# Antibody mutations against a loop of a thioredoxin-like protein

The surface covered by the antibody was mostly loop: a stretch carrying glycine, prolines and a tyrosine, bordered by charged side chains. It belonged to a thioredoxin-like fold domain-containing protein from Candidatus Hadarchaeia, of which the sequence below may be one domain.

Target sequence: MADVRIEVFVAWPPTSQCKKLIDTVKKVVAEFGERIEVDIYYRGQPYPVEPTAGFIAARKTLFIPAILVDGKVLAEKELPTEETLREVIKNKLGVFT

Starting antibody Fv: VH: DVQLQESGPSLVKPSQTLSLTCSVTGDIFYDSYWSWIRKFPGNRLEYMGYVNIDGNIVYNPSLKSRISITRDTSKNQYYLDLNSVTTEDTATYYCANGQDNYWGQGTLVTVSA VL: DIVLTQSPATLSVTPGNSVSLSCRASQSLGSRFHWYQQKSHESPRLLIKFISSLNSGIPSRFSGSGSGTDFTLSINSVETEDFGMYFCQQTYGYPFTFGGGTKLEIK

Backbone model:
């Protein structure tokens, strides 16, 4: 069971910024193994899994690309840094440096 | 609330084009996909295809040579054209919002000489 | 196309008893599997989304389970309003497909 859930909302076909967000998420999540679930939603496409209630509540006003962590918007339109994403995940997992 | 309603002729002759309109009203999530589904006599359901807000379209391959799904975002309408119909196209036709699962009431289209 | 095979074709039940409906897929679907109900003269109604998630407004006597290729819809203590057609659907691959349906009828 994953301890943290990341949702990524991007254009279809993805723009360069959308691809960059996806790549950033994949890179950072790899540091935490199976503890992180990542679900990618493409605009106007069927969802692969049931979205969180937080995504459903935000989706009408959300700017693409967007990323949510445990159903809360972390960033939209502009990409988070790898450091920001890593620190958010660490805090969610209870991992302190 | 969201409402979808199908409209168009209930009787179409063989070899003609079946044309239907789906009208959408209410507070809607537009970044969705908009589907046509039909139910044949004998309760078999067939997914015909969808269009999304960006104009991307997916058709059932079995219908690809005969089907056209289009939209008019200014009217909140989307359309089904099915060419060269036969009596085997007799069915109840539904439009649906795929992301949130809103369905129209359905419209029976009979293909008969 | 991904084939969904529903069984039984007809299921007769006395109100108050519990039933299970089966749907088998010709390939693994991940979680992109859903259950619909259709009563006479009505549009299909989504009951269960993503295998086991109850749709808003659906009574808790409905539940879904399964994985891979084998999926089950369960109705605990069937009520008279539950009689009608039940369809499974996959959204894993194009074209999306439905099962052939199970008719739930009064015994």
């Amino acid at each position: 069971m994953a301890d943290v859930r990341i949702e990524v909302f991007v254009a279809w076909p993805p723009t360069s910024q959308c691809k960059k967000l996806i790549d950033t998420v994949k890179k950072v999540v790899a540091e935490f193994g199976e503890r992180i679930e990542v679900d990618i939603y493409y605009r106007g496409q069927p969802y692969p899994v049931e979205p969180t209630a937080g995504f459903i509540a935000a989706r009408k006003t959300l700017f693409i690309p967007a990323i949510l962590v445990d159903g809360k918007v972390l960033a939209e339109k502009e990409l988070p840094t790898e450091e920001t994403l890593r620190e958010v995940i660490k805090n969610k997992l209870g991992v302190f440096t | 609330d969201v409402q979808l309603q199908e409209s168009g002729p209930s009787l179409v002759k063989p070899s003609q084009t079946l044309s239907l309109t789906c009208s959408v009203t209410g507070d809607i999530f537009y970044d969705s996909y908009w589907s046509w589904i039909r139910k044949f006599p004998g309760n078999r359901l067939e997914y015909m295809g969808y269009v999304n807000i960006d104009g991307n379209i997916v058709y059932n391959p079995s219908l690809k040579s005969r089907i056209s799904i289009t939209r008019d975002t200014s009217k909140n309408q989307y359309y089904l054209d099915l060419n060269s119909v036969t009596t085997e196209d007799t069915a109840t036709y539904y439009c649906a919002n795929g992301q949130d699962n809103y369905w129209g009431q359905g419209t029976l289209v009979t293909v008969s000489a | 196309d991904i084939v969904l095979t529903q069984s039984p074709a007809t299921l007769s039940v006395t109100p108050g008893n519990s039933v299970s409906l089966s749907c088998r897929a010709s390939q693994s679907l991940g979680s992109r599997f859903h259950w619909y109900q259709q009563k006479s003269h009505e549009s299909p109604r989504l009951l269960i989304k993503f295998i086991s998630s109850l749709n808003s407004g659906i009574p808790s006597r409905f539940s879904g389970s399964g994985s891979g290729t084998d999926f089950t819809l369960s109705i605990n203590s069937v009520e008279t309003e539950d009689f009608g057609m039940y369809f499974c659907q996959q959204t894993y691959g194009y074209p999306f497909t439905f099962g052939g349906g199970t008719k739930l009828e009064i015994k």

All structures and effects described here were predicted by computer, not measured. Antibody residues carry the prefix H: (heavy chain) or L: (light chain) and are numbered sequentially along each chain; residues without a prefix belong to the target.

## The heavy chain and the basic residues

The first design changed H:aspartate 27 to glutamine, H:tyrosine 50 to phenylalanine, H:glutamine 99 to isoleucine and H:aspartate 100 to glutamate. The aspartates had formed salt bridges with Lys60 and Arg59, respectively. H:Tyr50 had hydrogen-bonded to Gln45, and H:Gln99 had bonded to that residue's backbone while resting against Tyr47.

Predicted binding was far weaker, and the starting design was kept. No reliable pose emerged, but the removal of several polar partners was a plausible cause.

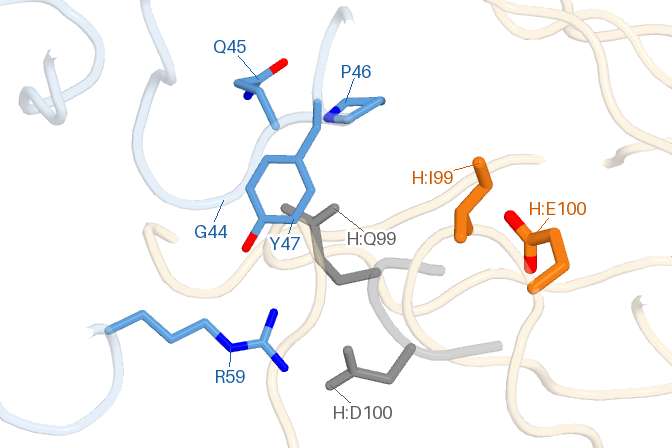
H:glutamine 99 to isoleucine and H:aspartate 100 to glutamate are overlaid on the earlier pose, with old side chains gray, new ones orange and target residues, including Gln45, Tyr47 and Arg59, blue. Here and below, any dashes link polar atoms that lie close in one sampled model; the text follows the consensus of the predictions, so the two can differ.

The next design changed H:phenylalanine 29 to asparagine, H:asparagine 56 to tyrosine and H:asparagine 101 to glycine, one in each heavy-chain CDR. H:Phe29 had lain against Arg59 and Lys60, H:Asn56 had grazed Trp12, and H:Asn101 had made no stable contact.

This design was more likely to bind, by the model, and became the best design so far. H:Tyr56 packed against Trp12 and Gln45, while H:Asn29 retained Arg59. Nearby, H:Asp31 lost its salt bridge with Arg43 but gained contact with Phe9 and hydrogen bonds to Tyr47 and the Gly44 backbone. Either the aromatic packing or this rearrangement may have helped.

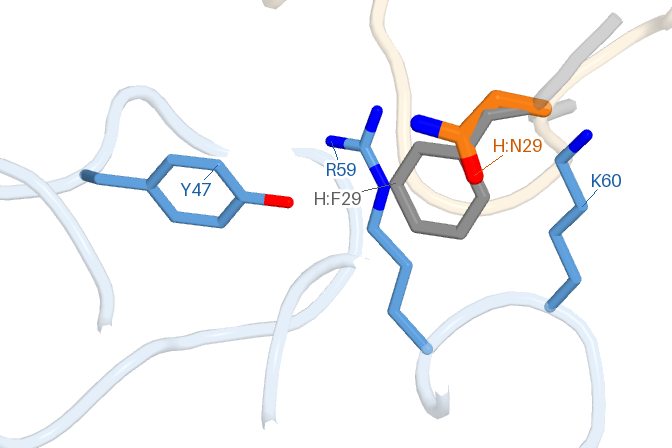
H:phenylalanine 29 to asparagine is shown with Tyr47, Arg59 and Lys60.

## The proline-bearing loop and its flanks

On that background, a design changed H:asparagine 29 to arginine, H:serine 32 to asparagine, H:tyrosine 33 to isoleucine and L:phenylalanine 96 to tyrosine. H:Asn29 had contacted Arg59, and H:Ser32 had brushed Gly44. Both rings had rested on Pro46, with H:Tyr33 also reaching Gln45.

The predicted effect was strongly negative, and the mutations were dropped. The antibody could not be placed reliably. Aromatic faces stack well on proline, so isoleucine may have been a poor substitute.

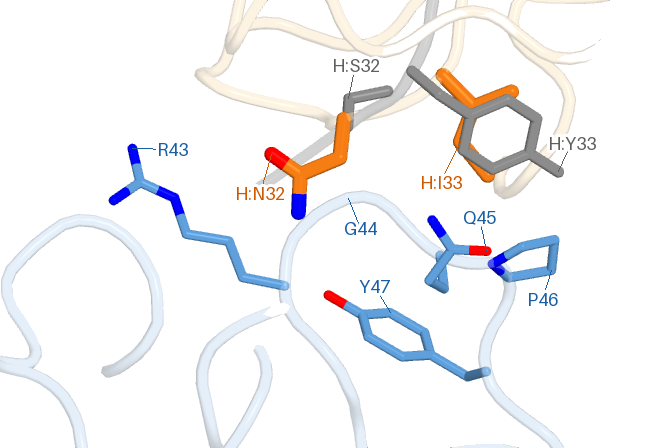
H:tyrosine 33 to isoleucine and H:serine 32 to asparagine appear beside Gly44, Gln45 and Pro46.

A single framework mutation, L:lysine 49 to asparagine, replaced a salt-bridge partner of Glu50. It was predicted to weaken binding, and lysine was retained. L:Asn49 made no lasting contact, although H:Asp31 gained a backbone-to-backbone hydrogen bond with Gly44. The shorter, neutral side chain probably could not replace the charge pair.

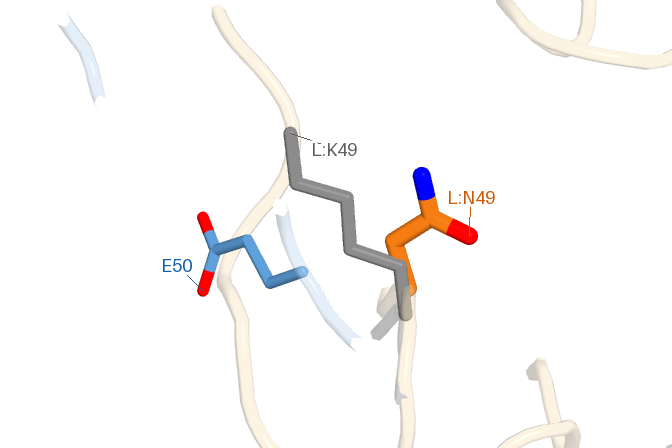
L:lysine 49 to asparagine is shown with Glu50.

Another design changed H:asparagine 29 to serine, H:tyrosine 56 to tryptophan, L:phenylalanine 50 to isoleucine and L:phenylalanine 96 to tryptophan. H:Asn29 had touched Arg59, H:Tyr56 had met Trp12 and Gln45, L:Phe50 had covered Tyr47 through Glu50, and L:Phe96 had met Pro46.

By the model, it was much less likely to bind, and it was set aside. Its pose was uncertain; losing the broad ring of L:Phe50, or crowding by the tryptophans, could have been responsible.

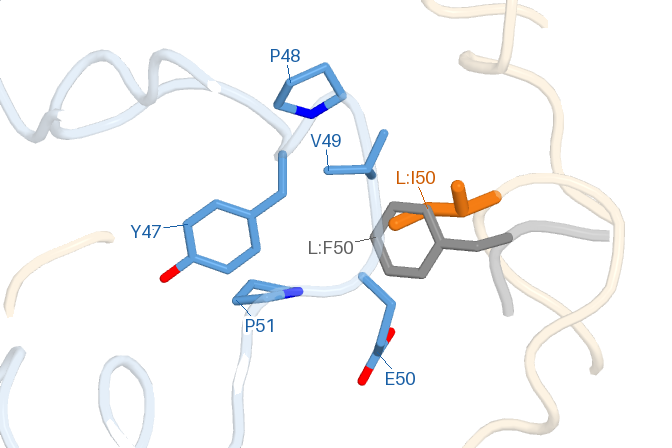
L:phenylalanine 50 to isoleucine is drawn beside Tyr47 through Pro51.

The following design changed H:asparagine 29 to arginine, H:tyrosine 33 to lysine, H:asparagine 52 to leucine and H:aspartate 54 to isoleucine. In CDR-H1, the original residues had contacted Arg59, Gln45 and Pro46. In CDR-H2, H:Asn52 had lain against Gly44 and H:Asp54 had paired with Arg43.

Predicted binding was much weaker, so nothing was carried forward. No dependable complex was obtained, but adding positive charges and removing an acid probably suited the target's arginines poorly.

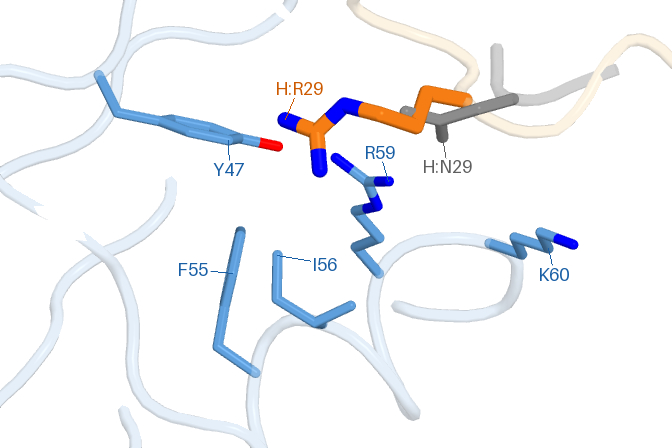
H:asparagine 29 to arginine is overlaid on the earlier pose near Phe55, Arg59 and Lys60.

Next came H:asparagine 29 to tyrosine, H:tyrosine 33 to arginine, L:arginine 32 to asparagine and L:serine 53 to tyrosine. The heavy-chain pair had touched Arg59, Gln45 and Pro46; L:Arg32 had rested on Pro48, and L:Ser53 had hydrogen-bonded to Glu50.

Together they were predicted to weaken binding greatly and were discarded. Without a trustworthy pose, the loss could not be traced to either chain.

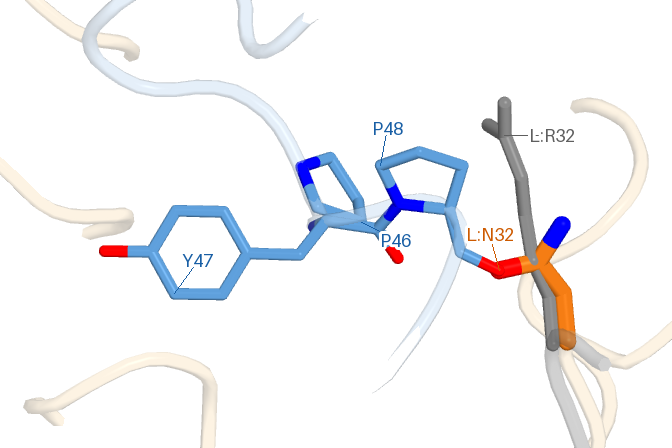
L:arginine 32 to asparagine is superimposed on the earlier pose beside Pro46, Tyr47 and Pro48.

## CDR-H1 and CDR-H3 around Tyr47

A further design changed H:tyrosine 30 to isoleucine, H:serine 32 to aspartate, H:glutamine 99 to histidine and L:phenylalanine 96 to leucine. H:Tyr30 had lacked a stable contact, H:Ser32 had grazed Gly44, and L:Phe96 had met Pro46. H:Gln99 had packed against Tyr47 and hydrogen-bonded to the backbone at Gln45 and Tyr47.

Predicted binding was stronger, making this the best design so far. H:His99 packed against Pro46 and Tyr47 and hydrogen-bonded to the latter. H:Ile30 and H:Asp32 touched the target only lightly, and L:Leu96 made no persistent contact. Elsewhere, H:Asn29 reached Lys60 and L:Phe50 reached Pro51, while H:Tyr50 lost its bond to Gln45. Histidine's polar ring may have suited the loop, and the added acid the basic surroundings, but neither was tested alone.

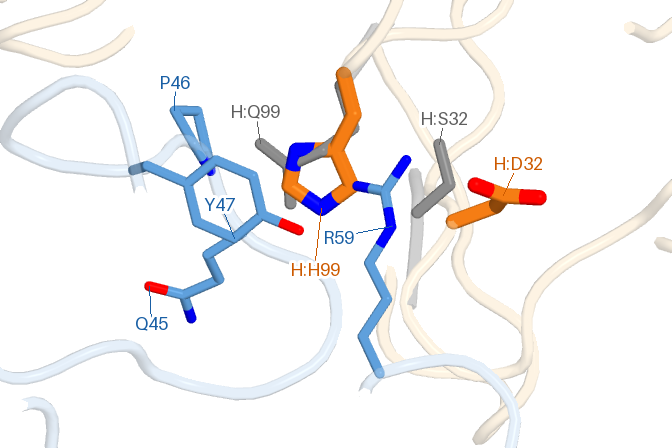
H:glutamine 99 to histidine and H:serine 32 to aspartate appear with Gln45, Pro46, Tyr47 and Arg59.

From there, a design changed H:aspartate 27 to threonine, H:aspartate 31 to glutamate, H:tyrosine 33 to valine and H:aspartate 100 to threonine. H:Asp27 and H:Asp100 had paired with Lys60 and Arg59. H:Asp31 had sat among Phe9, Arg43, Gly44 and Tyr47, and H:Tyr33 had covered Gly44 through Pro46.

The model rated it far less likely to bind, and it was not kept. The pose was unresolved, plausibly because salt-bridge partners and an aromatic ring were removed together.

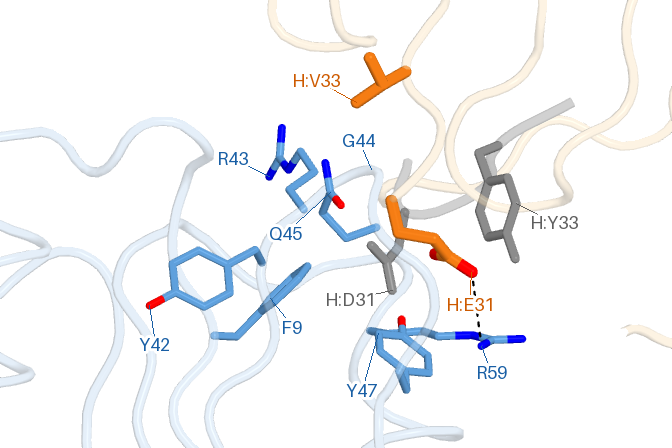
H:aspartate 31 to glutamate and H:tyrosine 33 to valine are shown near Phe9, Arg43, Gly44 and Tyr47.

The next mutations were H:asparagine 29 to aspartate, H:isoleucine 57 to threonine and H:histidine 99 to arginine. H:Asn29 had touched Arg59 and Lys60, H:Ile57 had had no regular partner, and H:His99 had engaged Pro46 and Tyr47.

The predicted effect was negative, and the best design so far was unchanged. H:Asp29 formed a salt bridge with Arg59. H:Arg99 hydrogen-bonded to Tyr47 and the Gln45 backbone, but lost the Pro46 packing and brought its positive charge close to Arg59. Those costs may have outweighed the new bridge.

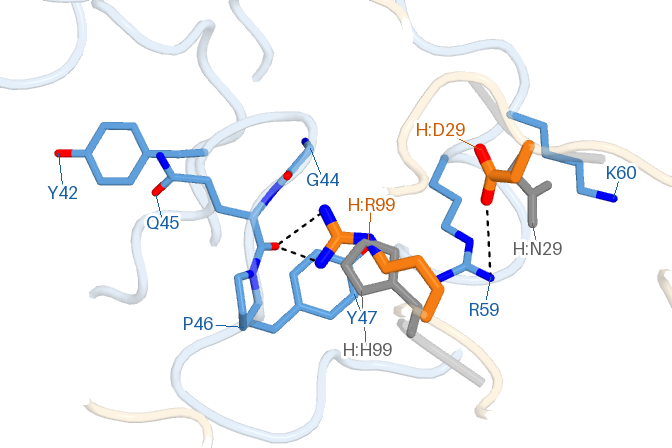
H:histidine 99 to arginine and H:asparagine 29 to aspartate are drawn with Pro46, Tyr47, Arg59 and Lys60.

## Both chains along Arg43 to Pro51

Another design changed H:tyrosine 33 to threonine, H:tyrosine 50 to histidine, H:aspartate 54 to glutamate and H:histidine 99 to aspartate. H:Tyr33 had covered Gly44 through Pro46, which H:Tyr50 only skimmed. H:Asp54 had paired with Arg43, and H:His99 had met Pro46 and Tyr47.

Binding was predicted to be far weaker, and the design was rejected. It gave no credible pose, perhaps because the rings around Pro46 had given way to smaller polar groups.

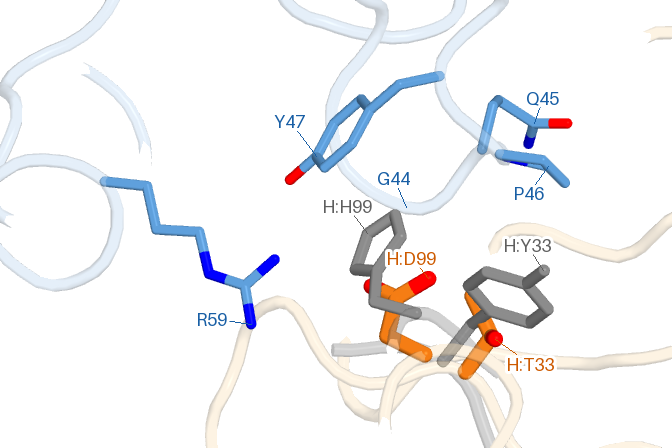
H:histidine 99 to aspartate and H:tyrosine 33 to threonine appear beside Gly44 through Tyr47 and Arg59.

The subsequent design changed H:tyrosine 33 to phenylalanine, H:tyrosine 56 to asparagine, L:phenylalanine 50 to leucine and L:serine 53 to arginine. H:Tyr33 had lain over Gly44 through Pro46, and H:Tyr56 had packed against and hydrogen-bonded to Trp12. L:Phe50 had touched Tyr47 and Val49 through Pro51, while L:Ser53 had bonded to Glu50.

A large negative effect was predicted, and none of these was kept. The placement was unreliable. Because phenylalanine preserved the ring of H:Tyr33, the rings lost elsewhere may have mattered, though so may the missing hydroxyl.

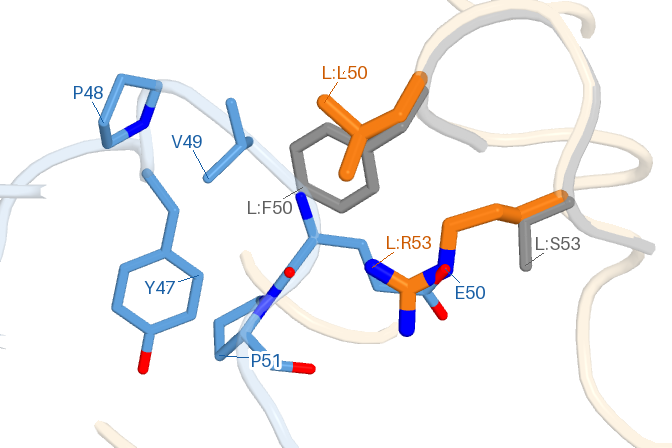
L:phenylalanine 50 to leucine and L:serine 53 to arginine are overlaid on the earlier pose along Tyr47 through Pro51.

Then came H:aspartate 27 to asparagine, H:tyrosine 33 to histidine, H:aspartate 54 to valine and L:serine 53 to threonine. The acids had paired with Lys60 and Arg43, the tyrosine had covered Gly44 through Pro46, and the serine had bonded to Glu50.

This design was much less likely to bind, by the model, and was dropped. Its geometry remained uncertain, but neutralizing both acids probably contributed.

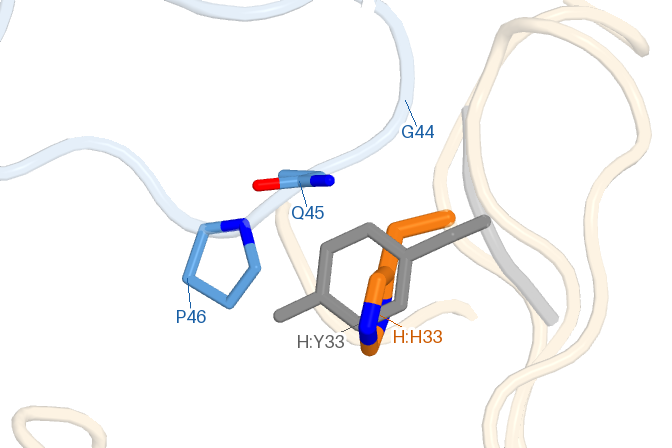
H:tyrosine 33 to histidine is superimposed on the earlier pose beside Gly44, Gln45 and Pro46.

A further design changed H:isoleucine 30 to tyrosine, H:tyrosine 33 to lysine, H:histidine 99 to valine and L:threonine 91 to glutamate. H:Ile30 had brushed Arg43, Arg59, Lys60 and Leu62; the others had all contacted Pro46.

The mutations were predicted to weaken binding sharply and were not retained. No convincing pose was found. Charged side chains would plausibly have made a poor enclosure for the nonpolar proline ring.

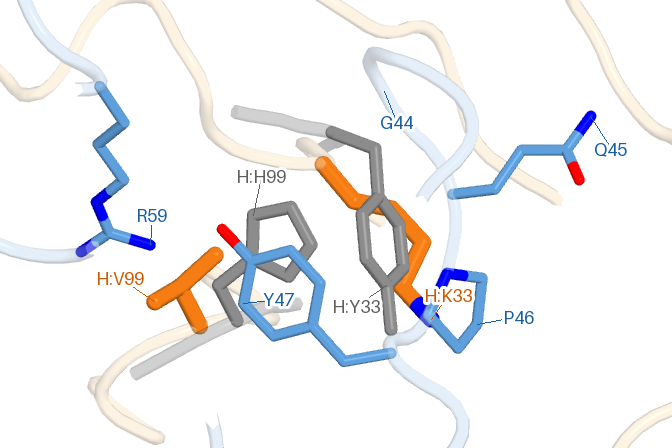
H:histidine 99 to valine and H:tyrosine 33 to lysine are shown with Gly44 through Tyr47 and Arg59.

In CDR-L3, L:tyrosine 94 to isoleucine altered a residue with no stable target contact. It was predicted to strengthen binding and was kept. L:Ile94 made no lasting contact either, so the contacts did not explain the gain.

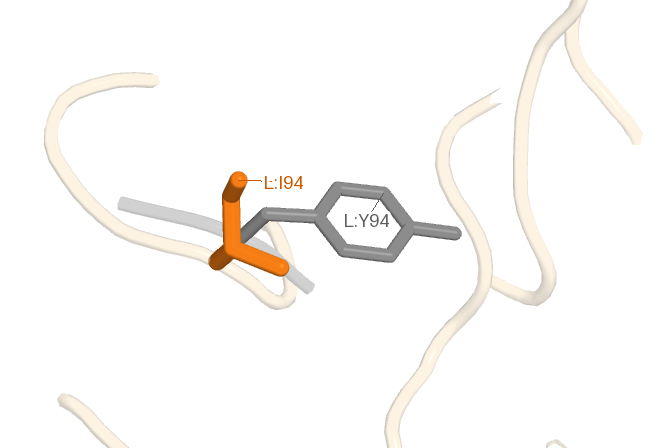
L:tyrosine 94 to isoleucine is shown with no target residue close enough to draw.

## The interface as a whole

The design carrying L:Ile94 was the best overall, with a confidently modelled interface and far stronger predicted binding than the start. It also carried H:Asn29, H:Ile30, H:Asp32, H:Tyr56, H:His99, H:Gly101 and L:Leu96.

Final sequence: VH: DVQLQESGPSLVKPSQTLSLTCSVTGDINIDDYWSWIRKFPGNRLEYMGYVNIDGYIVYNPSLKSRISITRDTSKNQYYLDLNSVTTEDTATYYCANGHDGYWGQGTLVTVSA VL: DIVLTQSPATLSVTPGNSVSLSCRASQSLGSRFHWYQQKSHESPRLLIKFISSLNSGIPSRFSGSGSGTDFTLSINSVETEDFGMYFCQQTYGIPLTFGGGTKLEIK

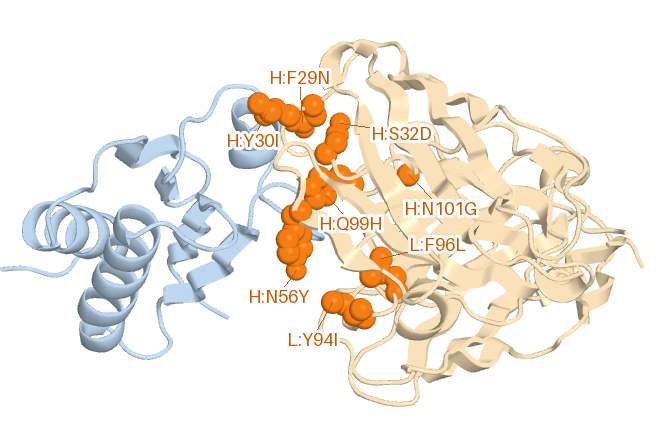
The whole final complex is shown with the target pale blue, the antibody pale orange and side chains that differ from the start as orange spheres.

The predictions favored rings along the target's loops: H:Tyr33 over Gly44 through Pro46, H:His99 at Pro46 and Tyr47, L:Phe50 beside Tyr47 and Pro51, and H:Tyr56 against Trp12. Every design that replaced H:Tyr33 fared far worse, although it was never mutated alone.

Around these rings, they favored complementary charges, with H:Asp27, H:Asp54 and H:Asp100 facing Lys60, Arg43 and Arg59, respectively. Short polar side chains supplied hydrogen bonds: H:Asp31 to Gly44 and Tyr47, H:Asn52 to Gly44, and L:Ser53 to Glu50. L:Lys49 was preferred to asparagine, though its salt bridge with Glu50 was not among the final contacts. The predictions disfavored combinations that stripped rings from around the prolines, removed the acids facing basic residues, or placed positive charge beside Arg59.